The target is NrdH-redoxin from Arthrobacter.

Target sequence: MDPVSGPTPTLELITKNECHLCTDARAVVARVAADLGLAWSETGIDGDAGLTARYGEEIPVVLVDGVPRDFWHIDPVRLRTVLERSMGV

Starting nanobody, numbered sequentially along the chain: QVQLQESGGGLVQPGGSLRLSCAASGRTFKDYTMGWFRQAPGKGREFVASISSKGTLTDYTDSVKGRFTISRDNAKNTMYLQMNNLKPEDTATYYCARASWIGLYDEEEDYDHWGQGTQVTVSS

This is the structural model for those sequences.
């Protein structure tokens, strides 16, 4: 969409199958990312023992620059704050 | 109401190790992200490490990665910081803190309860 300019944080949502909280989390991440002009990605843990061991009890997890910033019920205000800090605004 | 008390600080030679403990009182230790900060004389308080409520997610400031390990034992209401390969620049008062949010955070403003601090001095 927009050209890359300066430092851009990575934004990733870690999910799993059979995850009742993940639908709301996707909506929050998509809305905040759109408001800030950021791309984001989703990674499922299913079939990956390492990701399951690392994140399985906190799904869904939001990672910003690889750091888990929120999980379970994603707070859109807090997520925006963290992303804006990473963007330098 | 939570009260936090650090222990385990001391004087150690460069290359040495210390383990800090943070004992928490109160009913909800296991529900909160916890962190360690440090403050050298004449400097602001800086983030060292944080750990999620279940102990499975951690974050570290770059200067301590690979040398420090944060952990917690929720049955004992205690958080730990294992510090290996200590350097003179690690000299500081170390504080444990409880986050006001459940994610991992590295800003002082994200933490709402603080211990009194324990001194770590790395000197020959």
């Amino acid at each position: 969409m927009d050209p890359v300019s300066g430092p851009t944080p990575t934004l990733e949502l870690i999910t799993k199958n059979e995850c009742h909280l993940c639908t709301d989390a996707r909506a929050v991440v998509a809305r905040v990312a759109a408001d800030l002009g950021l791309a984001w990605s989703e990674t499922g843990i299913d079939g990956d023992a390492g990701l399951t061991a690392r994140y399985g009890e906190e799904i869904p997890v939001v990672l910003v620059d690889g750091v888990p910033r929120d999980f379970w019920h994603i707070d859109p205000v807090r997520l925006r704050t963290v992303l804006e800090r990473s963007m330098g605004v | 109401q939570v009260q936090l008390q650090e222990s385990g600080g001391g004087l150690v030679q460069p290359g040495g190790s210390l383990r800090l403990s943070c004992a928490a009182s109160g009913r909800t230790f296991k529900d909160y992200t916890m962190g360690w900060f440090r403050q050298a004389p004449g400097k602001g308080r800086e983030f060292v490490a944080s750990i999620s409520s279940k102990g499975t997610l951690t974050d570290y400031t770059d200067s301590v990665k690979g040398r420090f390990t944060i952990s917690r034992d929720n049955a004992k209401n205690t958080m730990y910081l294992q510090m290996n390969n200590l350097k003179p620049e690690d000299t500081a008062t170390y504080y444990c803190a409880r986050a006001s949010w459940i994610g991992l955070y590295d800003e002082e403003e994200d933490y709402d309860h603080w211990g009194q601090g324990t001194q770590v001095t790395v000197s020959s």

All structures and binding outcomes here are computed predictions, not measurements.

## Design 1: position 52

What does S52->G do to the binder, given that this CDR2 serine only grazes target E58 and F71?

The design scores below the starting sequence, which remains the parent sequence. It cannot be placed reliably on the target, so its contacts are unknown. Glycine may make the loop too flexible.

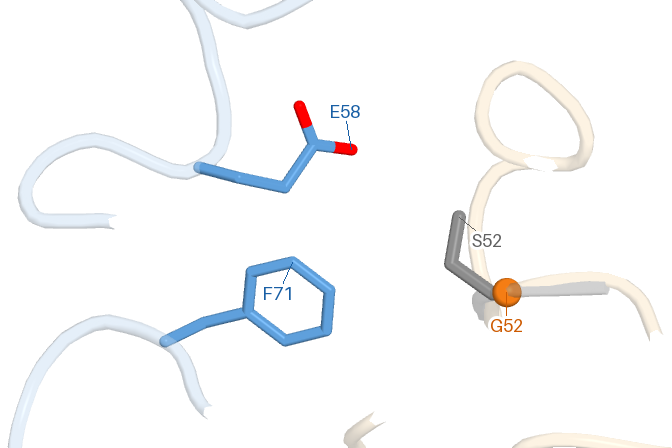
S52->G beside target E58 and F71, with the old side chain gray, the new one orange and target residues blue. Dashes in these pictures mark polar contacts in a single prediction; the text follows the consensus of the predictions, so the two can differ.

## Design 2: positions 54, 102 and 110

Binder K54 rests against target E57 and W72, binder I102 against F71 and W72, and binder D110 forms a salt bridge with R85. How does K54->N/I102->L/D110->Y fare?

It is predicted to bind more weakly, and no dependable complex emerges. Removing charges that complement the target is a plausible cause, but the mutations cannot be judged separately.

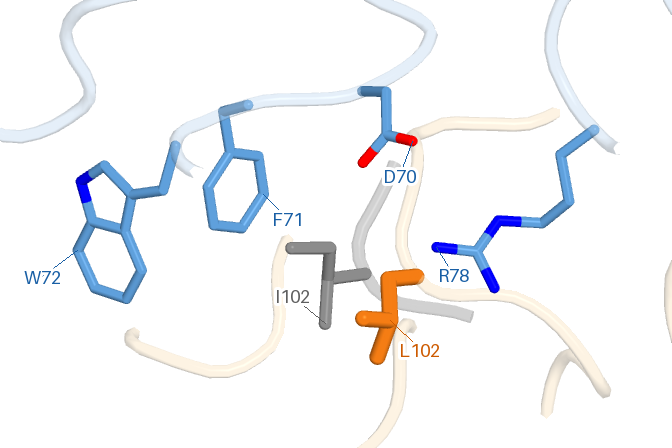
I102->L with target D70, F71, W72 and R78.

## Design 3: positions 57, 102 and 105

Binder L57 sits among target R54, Y55, E58, P68 and F71. Binder Y105 hydrogen-bonds to the target's R69 backbone and touches R78 and V82. What happens when both change along with I102, in L57->K/I102->F/Y105->I?

A weaker binder is expected. Its position on the target is uncertain, though a partly buried lysine, a bulkier residue at 102 or the lost tyrosine could each contribute.

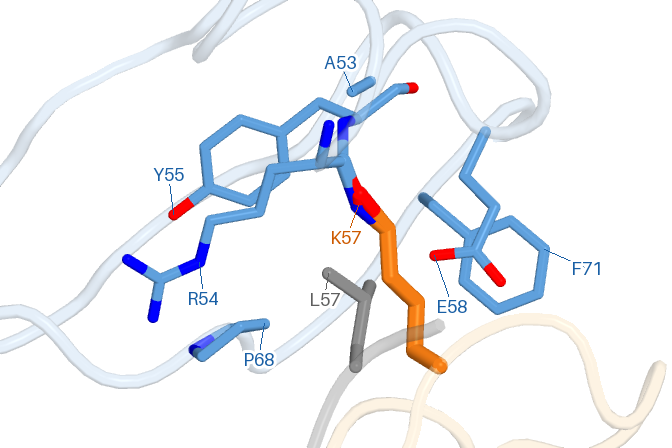
L57->K among target A53, R54, Y55, E58, P68 and F71.

## Design 4: position 57

Binder L57 touches the rings of target Y55, P68 and F71. What follows from L57->N, similar in size but polar?

This design scores below the parent sequence and has no well-defined placement. An amide is probably a poor substitute for leucine's hydrocarbon against those rings.

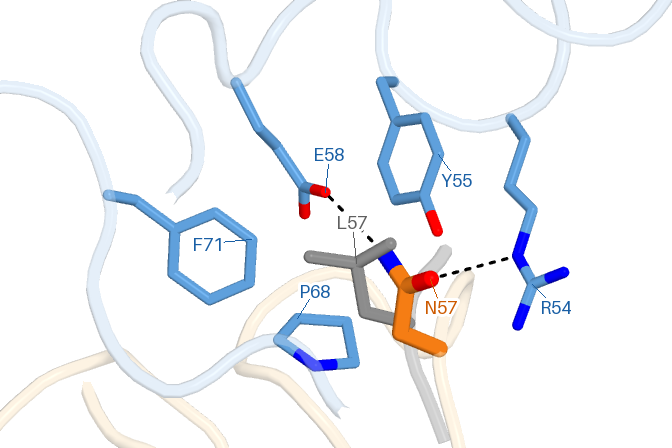
L57->N with target R54, Y55, E58, P68 and F71.

## Design 5: position 57

How does L57->P, which keeps the binder nonpolar at that same patch, compare?

Predicted binding is weaker, again without a trustworthy structure. Proline has less reach than leucine and constrains the backbone, so nonpolar character alone seems insufficient.

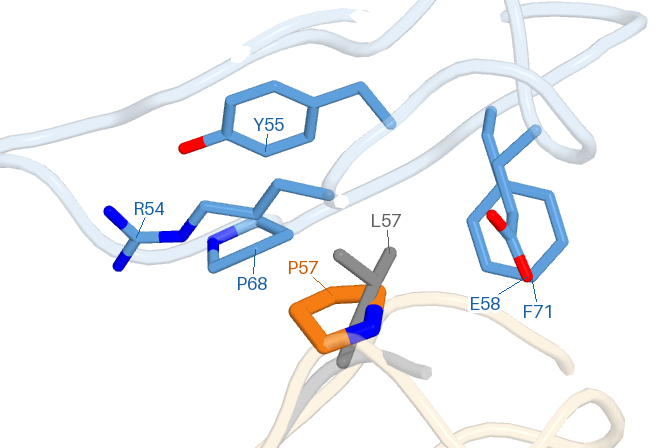
L57->P laid onto the parent sequence's pose, with target R54, Y55, E58, P68 and F71.

## Design 6: position 105

In CDR3, binder Y105 spans from the target's strand residue R69 to its helix residues R78 and V82. What is the effect of Y105->H?

The design scores far above the parent sequence and takes its place. H105 itself only brushes target R69, but salt bridges appear elsewhere, from binder K54 to target E57 and from binder D106 to target R69. The smaller ring may let the binder settle so that these charges meet.

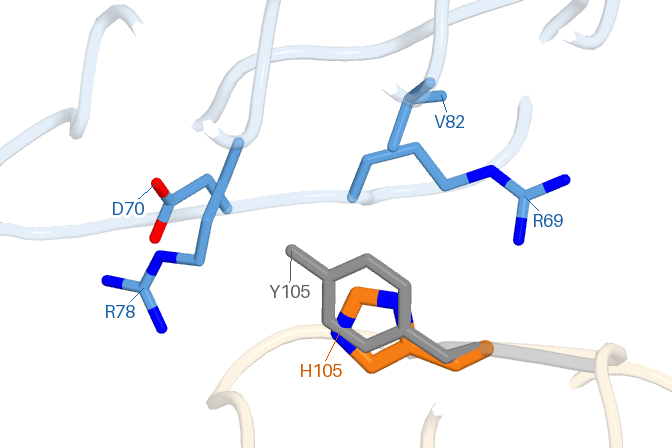
Y105->H with target R69, D70, R78 and V82.

## Design 7: positions 52, 59 and 110

Binder S52 now lightly touches target E58, binder D59 lies against V67, and binder D110 still pairs with R85. What comes of S52->H/D59->Y/D110->N?

It is expected to be a much weaker binder, with no reliable arrangement on the target. The larger rings could crowd CDR2, and asparagine cannot keep the salt bridge, but their shares of the loss are unknown.

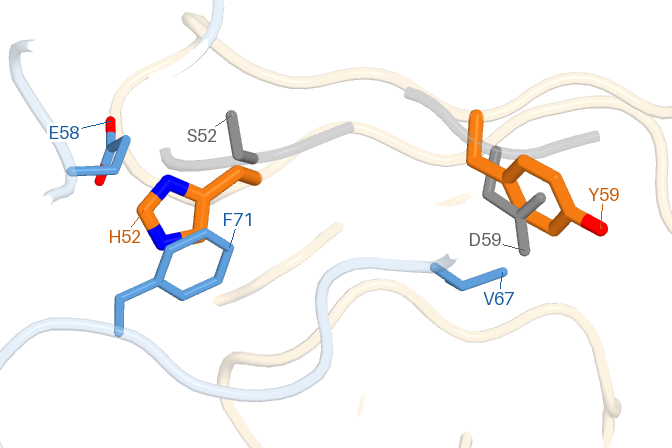
S52->H/D59->Y with target E58, V67 and F71.

## Design 8: position 57

Binder L57 contacts target R54, Y55, E58 and P68 in the current parent sequence. Does swapping it for its isomer, L57->I, matter?

It does: the design scores far below the parent sequence. No credible complex is available to explain this, but isoleucine branches closer to the backbone and may fit the patch poorly.

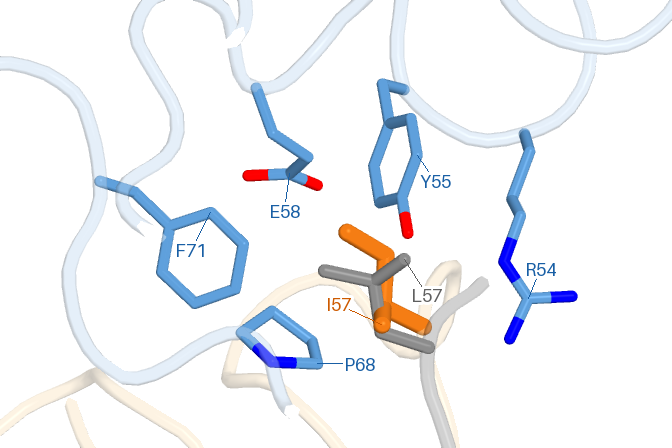
L57->I with target R54, Y55, E58, P68 and F71.

## Design 9: position 101

Binder W101 in CDR3 lies against target R78. What does a smaller aromatic, W101->Y, do?

This design is predicted to bind much more tightly and becomes the parent sequence. Y101 lies against the same arginine, so the contacts do not explain the gain. Both rings suit a positively charged neighbor, and tyrosine may simply be easier to accommodate.

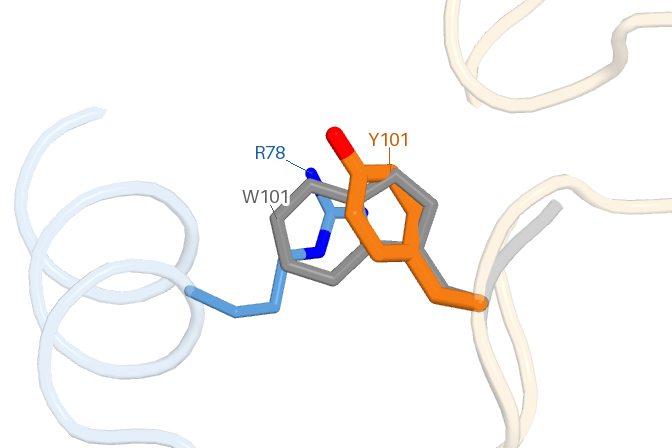
W101->Y beside target R78.

## Design 10: position 33

Binder T33 in CDR1 makes no consistent contact with the target. What should be expected of T33->N?

The prediction is for much weaker binding, with the binder's placement unresolved. No lost contact of T33 accounts for this. The effect may be indirect, through the neighboring binder loops as they stand in this sequence.

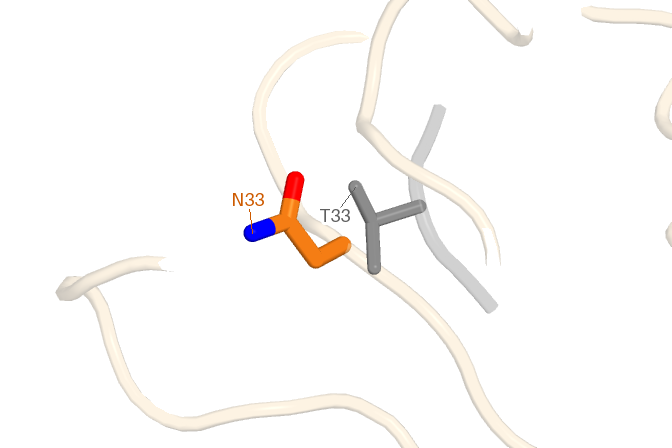
T33->N, with no target residue near enough to be drawn.

## Design 11: positions 57, 101 and 102

Binder L57 occupies the patch around target Y55 and P68, binder Y101 meets R78, and binder I102 meets F71 and W72. How does enlarging all three, L57->Y/Y101->W/I102->F, turn out?

It scores far below the parent sequence. Y57 hydrogen-bonds to the backbone of target Y55 and E58 and reaches V61, while W101 and F102 keep their predecessors' partners. Binder S52 and S53 gain hydrogen bonds to target E58, but binder K54 loses its salt bridge to E57 and binder D59 leaves V67.

The added bulk may shift CDR2, and restoring tryptophan undoes a favorable mutation. New contacts do not guarantee a better design.

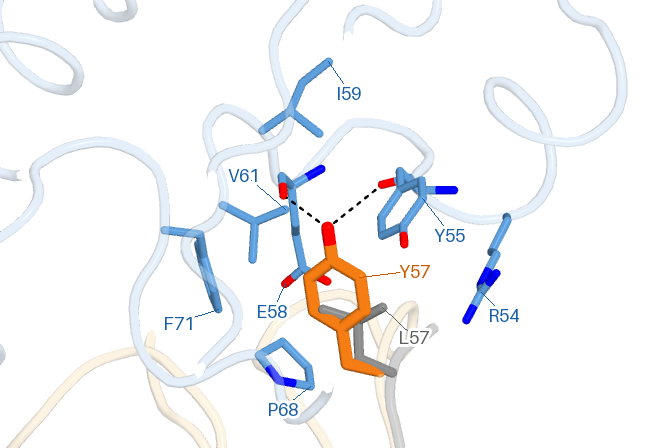
L57->Y among target R54, Y55, E58, I59, V61, P68 and F71.

## Design 12: position 101

What happens when Y101->R replaces the binder's ring against target R78?

A much weaker binder is expected. R101 still touches target R78, but this brings two positive charges close together, and their repulsion is the likely cost.

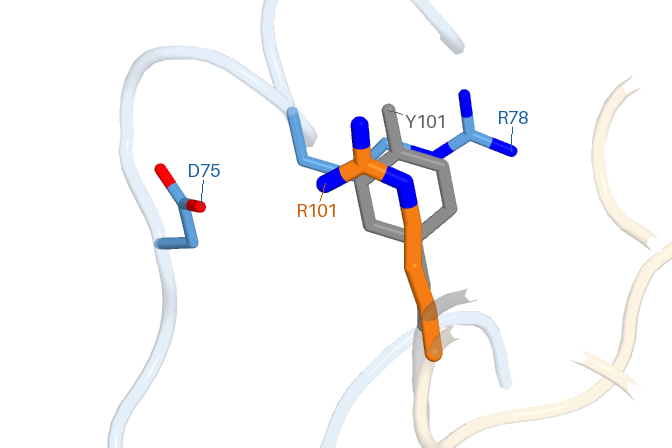
Y101->R with target D75 and R78.

## Design 13: positions 103, 106 and 110

Binder G103 skims the target strand from P68 to F71, binder D106 pairs with R69, and binder D110 now bridges both R78 and R85. What does G103->K/D106->E/D110->V bring?

The design is predicted to bind far more weakly and finds no convincing position. Lysine may not fit where glycine approaches the strand, and valine cannot form salt bridges, although neither effect is isolated here.

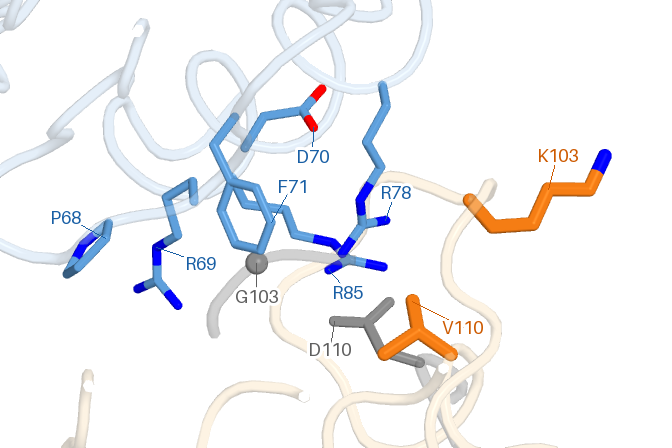
G103->K/D110->V laid onto the parent sequence's pose, with target P68, R69, D70, F71, R78 and R85.

## Design 14: position 109

Binder E109 forms a salt bridge with target R85. How does E109->I compare?

It scores about level with the parent sequence, which is kept. I109 hardly reaches R85, binder L57 loses touch with target R54, and binder D59 with target V67. This salt bridge appears dispensable, perhaps because binder D110 also pairs with R85.

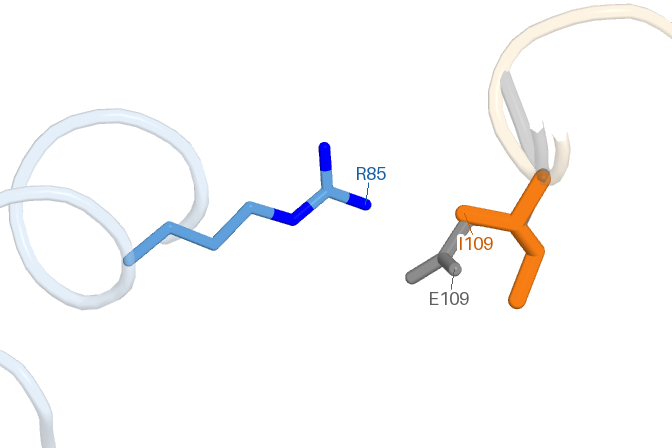
E109->I beside target R85.

## Design 15: positions 33, 54 and 102

Binder T33 has no steady partner, binder K54 pairs with target E57 and touches W72, and binder I102 leans on target F71 and W72. What is the result of T33->N/K54->R/I102->N?

Tighter binding is predicted, and all three mutations enter the parent sequence. R54 keeps the lysine's partners, while N102 stays against target F71 and adds a hydrogen bond to its backbone. Binder N33 grazes F71 and binder S52 settles against it, whereas binder L57 loses contact with target R54.

The new hydrogen bond may help, but no single mutation can be credited. T33->N alone scores far lower in design 10, so either its effect depends on its neighbors or the other mutations outweigh it.

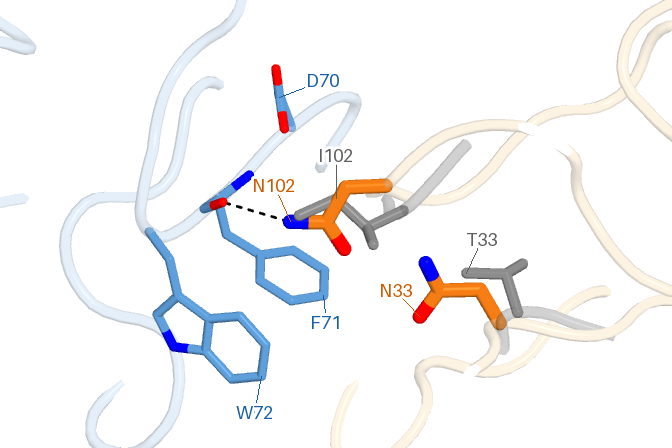
I102->N/T33->N with target D70, F71 and W72.

## Design 16: position 106

Binder D106 forms a salt bridge with target R69. What does the large aromatic of D106->W do there?

The design scores far below the parent sequence. W106 lies against target V67 and R69, and binder H105 gains a hydrogen bond to R69. These additions apparently fail to make up for the lost charge pair.

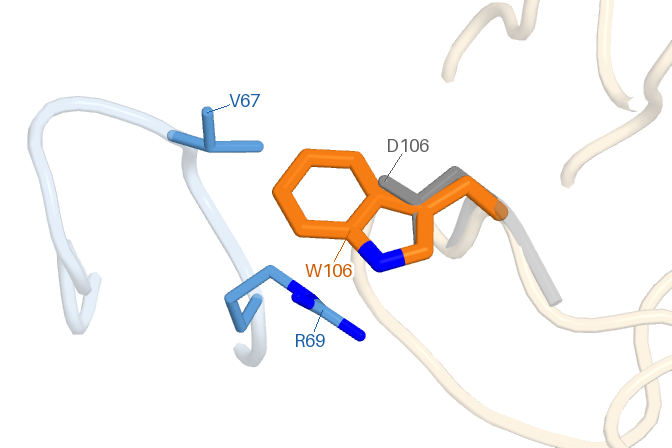
D106->W with target V67 and R69.

## Design 17: position 57

Binder L57 now touches target Y55, E58, P68 and F71. How does L57->I behave in this changed background?

As before, it is predicted to bind much more weakly. I57 keeps the other partners but misses target F71, while binder R54 and H105 gain packing against target E57 and R69, respectively. Leucine's shape seems important, although F71 cannot be the whole reason, since L57 lacks that contact in the parent sequence of design 8.

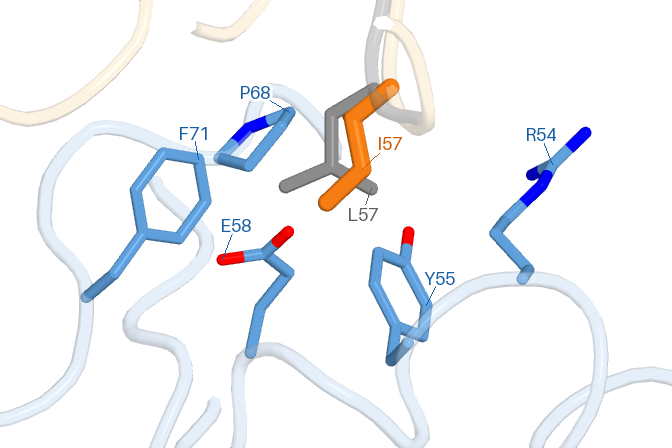
L57->I among target R54, Y55, E58, P68 and F71.

## Design 18: position 110

Binder D110 bridges target R78 and R85. What follows from D110->E, which keeps the charge and adds a carbon?

This is expected to be a far weaker binder, so the mutation is dropped. E110 makes neither salt bridge and only brushes R85. Binder H105 also loses a hydrogen bond to target R78, and binder E109 its salt bridge to R85. The extra length probably disturbs the whole network along this helix.

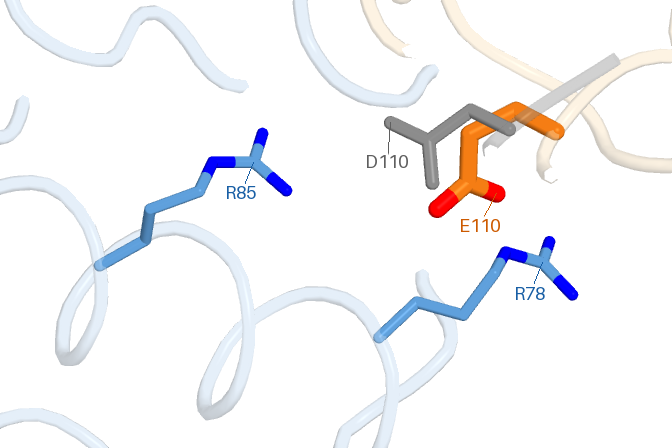
D110->E with target R78 and R85.

## The resulting binder and what the target wants

The best overall is design 15, which carries T33->N/K54->R/W101->Y/I102->N/Y105->H. It scores far above the starting nanobody, and its interface is predicted with confidence.

Final sequence: QVQLQESGGGLVQPGGSLRLSCAASGRTFKDYNMGWFRQAPGKGREFVASISSRGTLTDYTDSVKGRFTISRDNAKNTMYLQMNNLKPEDTATYYCARASYNGLHDEEEDYDHWGQGTQVTVSS

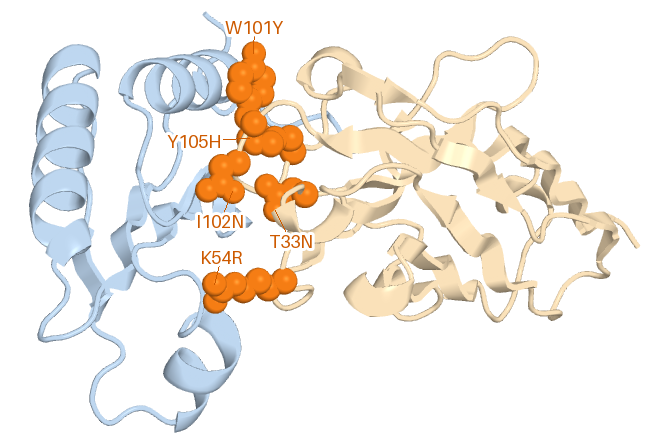
The whole final complex, with the target pale blue, the binder pale orange and side chains that differ from the start as orange spheres.

In CDR2, the predictions favor leucine at 57, fitted against target Y55, E58, P68 and F71. Every design that replaces it scores lower, even with isoleucine. Around it, the best binder has a positive residue at 54 for target E57, T56 hydrogen-bonded to target E58, S52 against target F71 and D59 against target V67.

In CDR3, they favor tyrosine at 101 and histidine at 105, both ending up beside target R78. Binder L104 hydrogen-bonds through its backbone to the target strand at P68 and R69, though it is never varied. Asparagine at 102 bonds to the same strand, with support only as part of a combination. The target's arginines call for aspartates, at binder 106 for R69 and at 110 for R78 and R85, whereas the acid at 109 appears optional.

The predictions disfavor a positive charge at binder 101, glycine at 52, tryptophan at 106, a longer acid at 110, and enlarging 57, 101 and 102 together. Against this target, matched charge and exact side-chain shape appear to count for more than added bulk.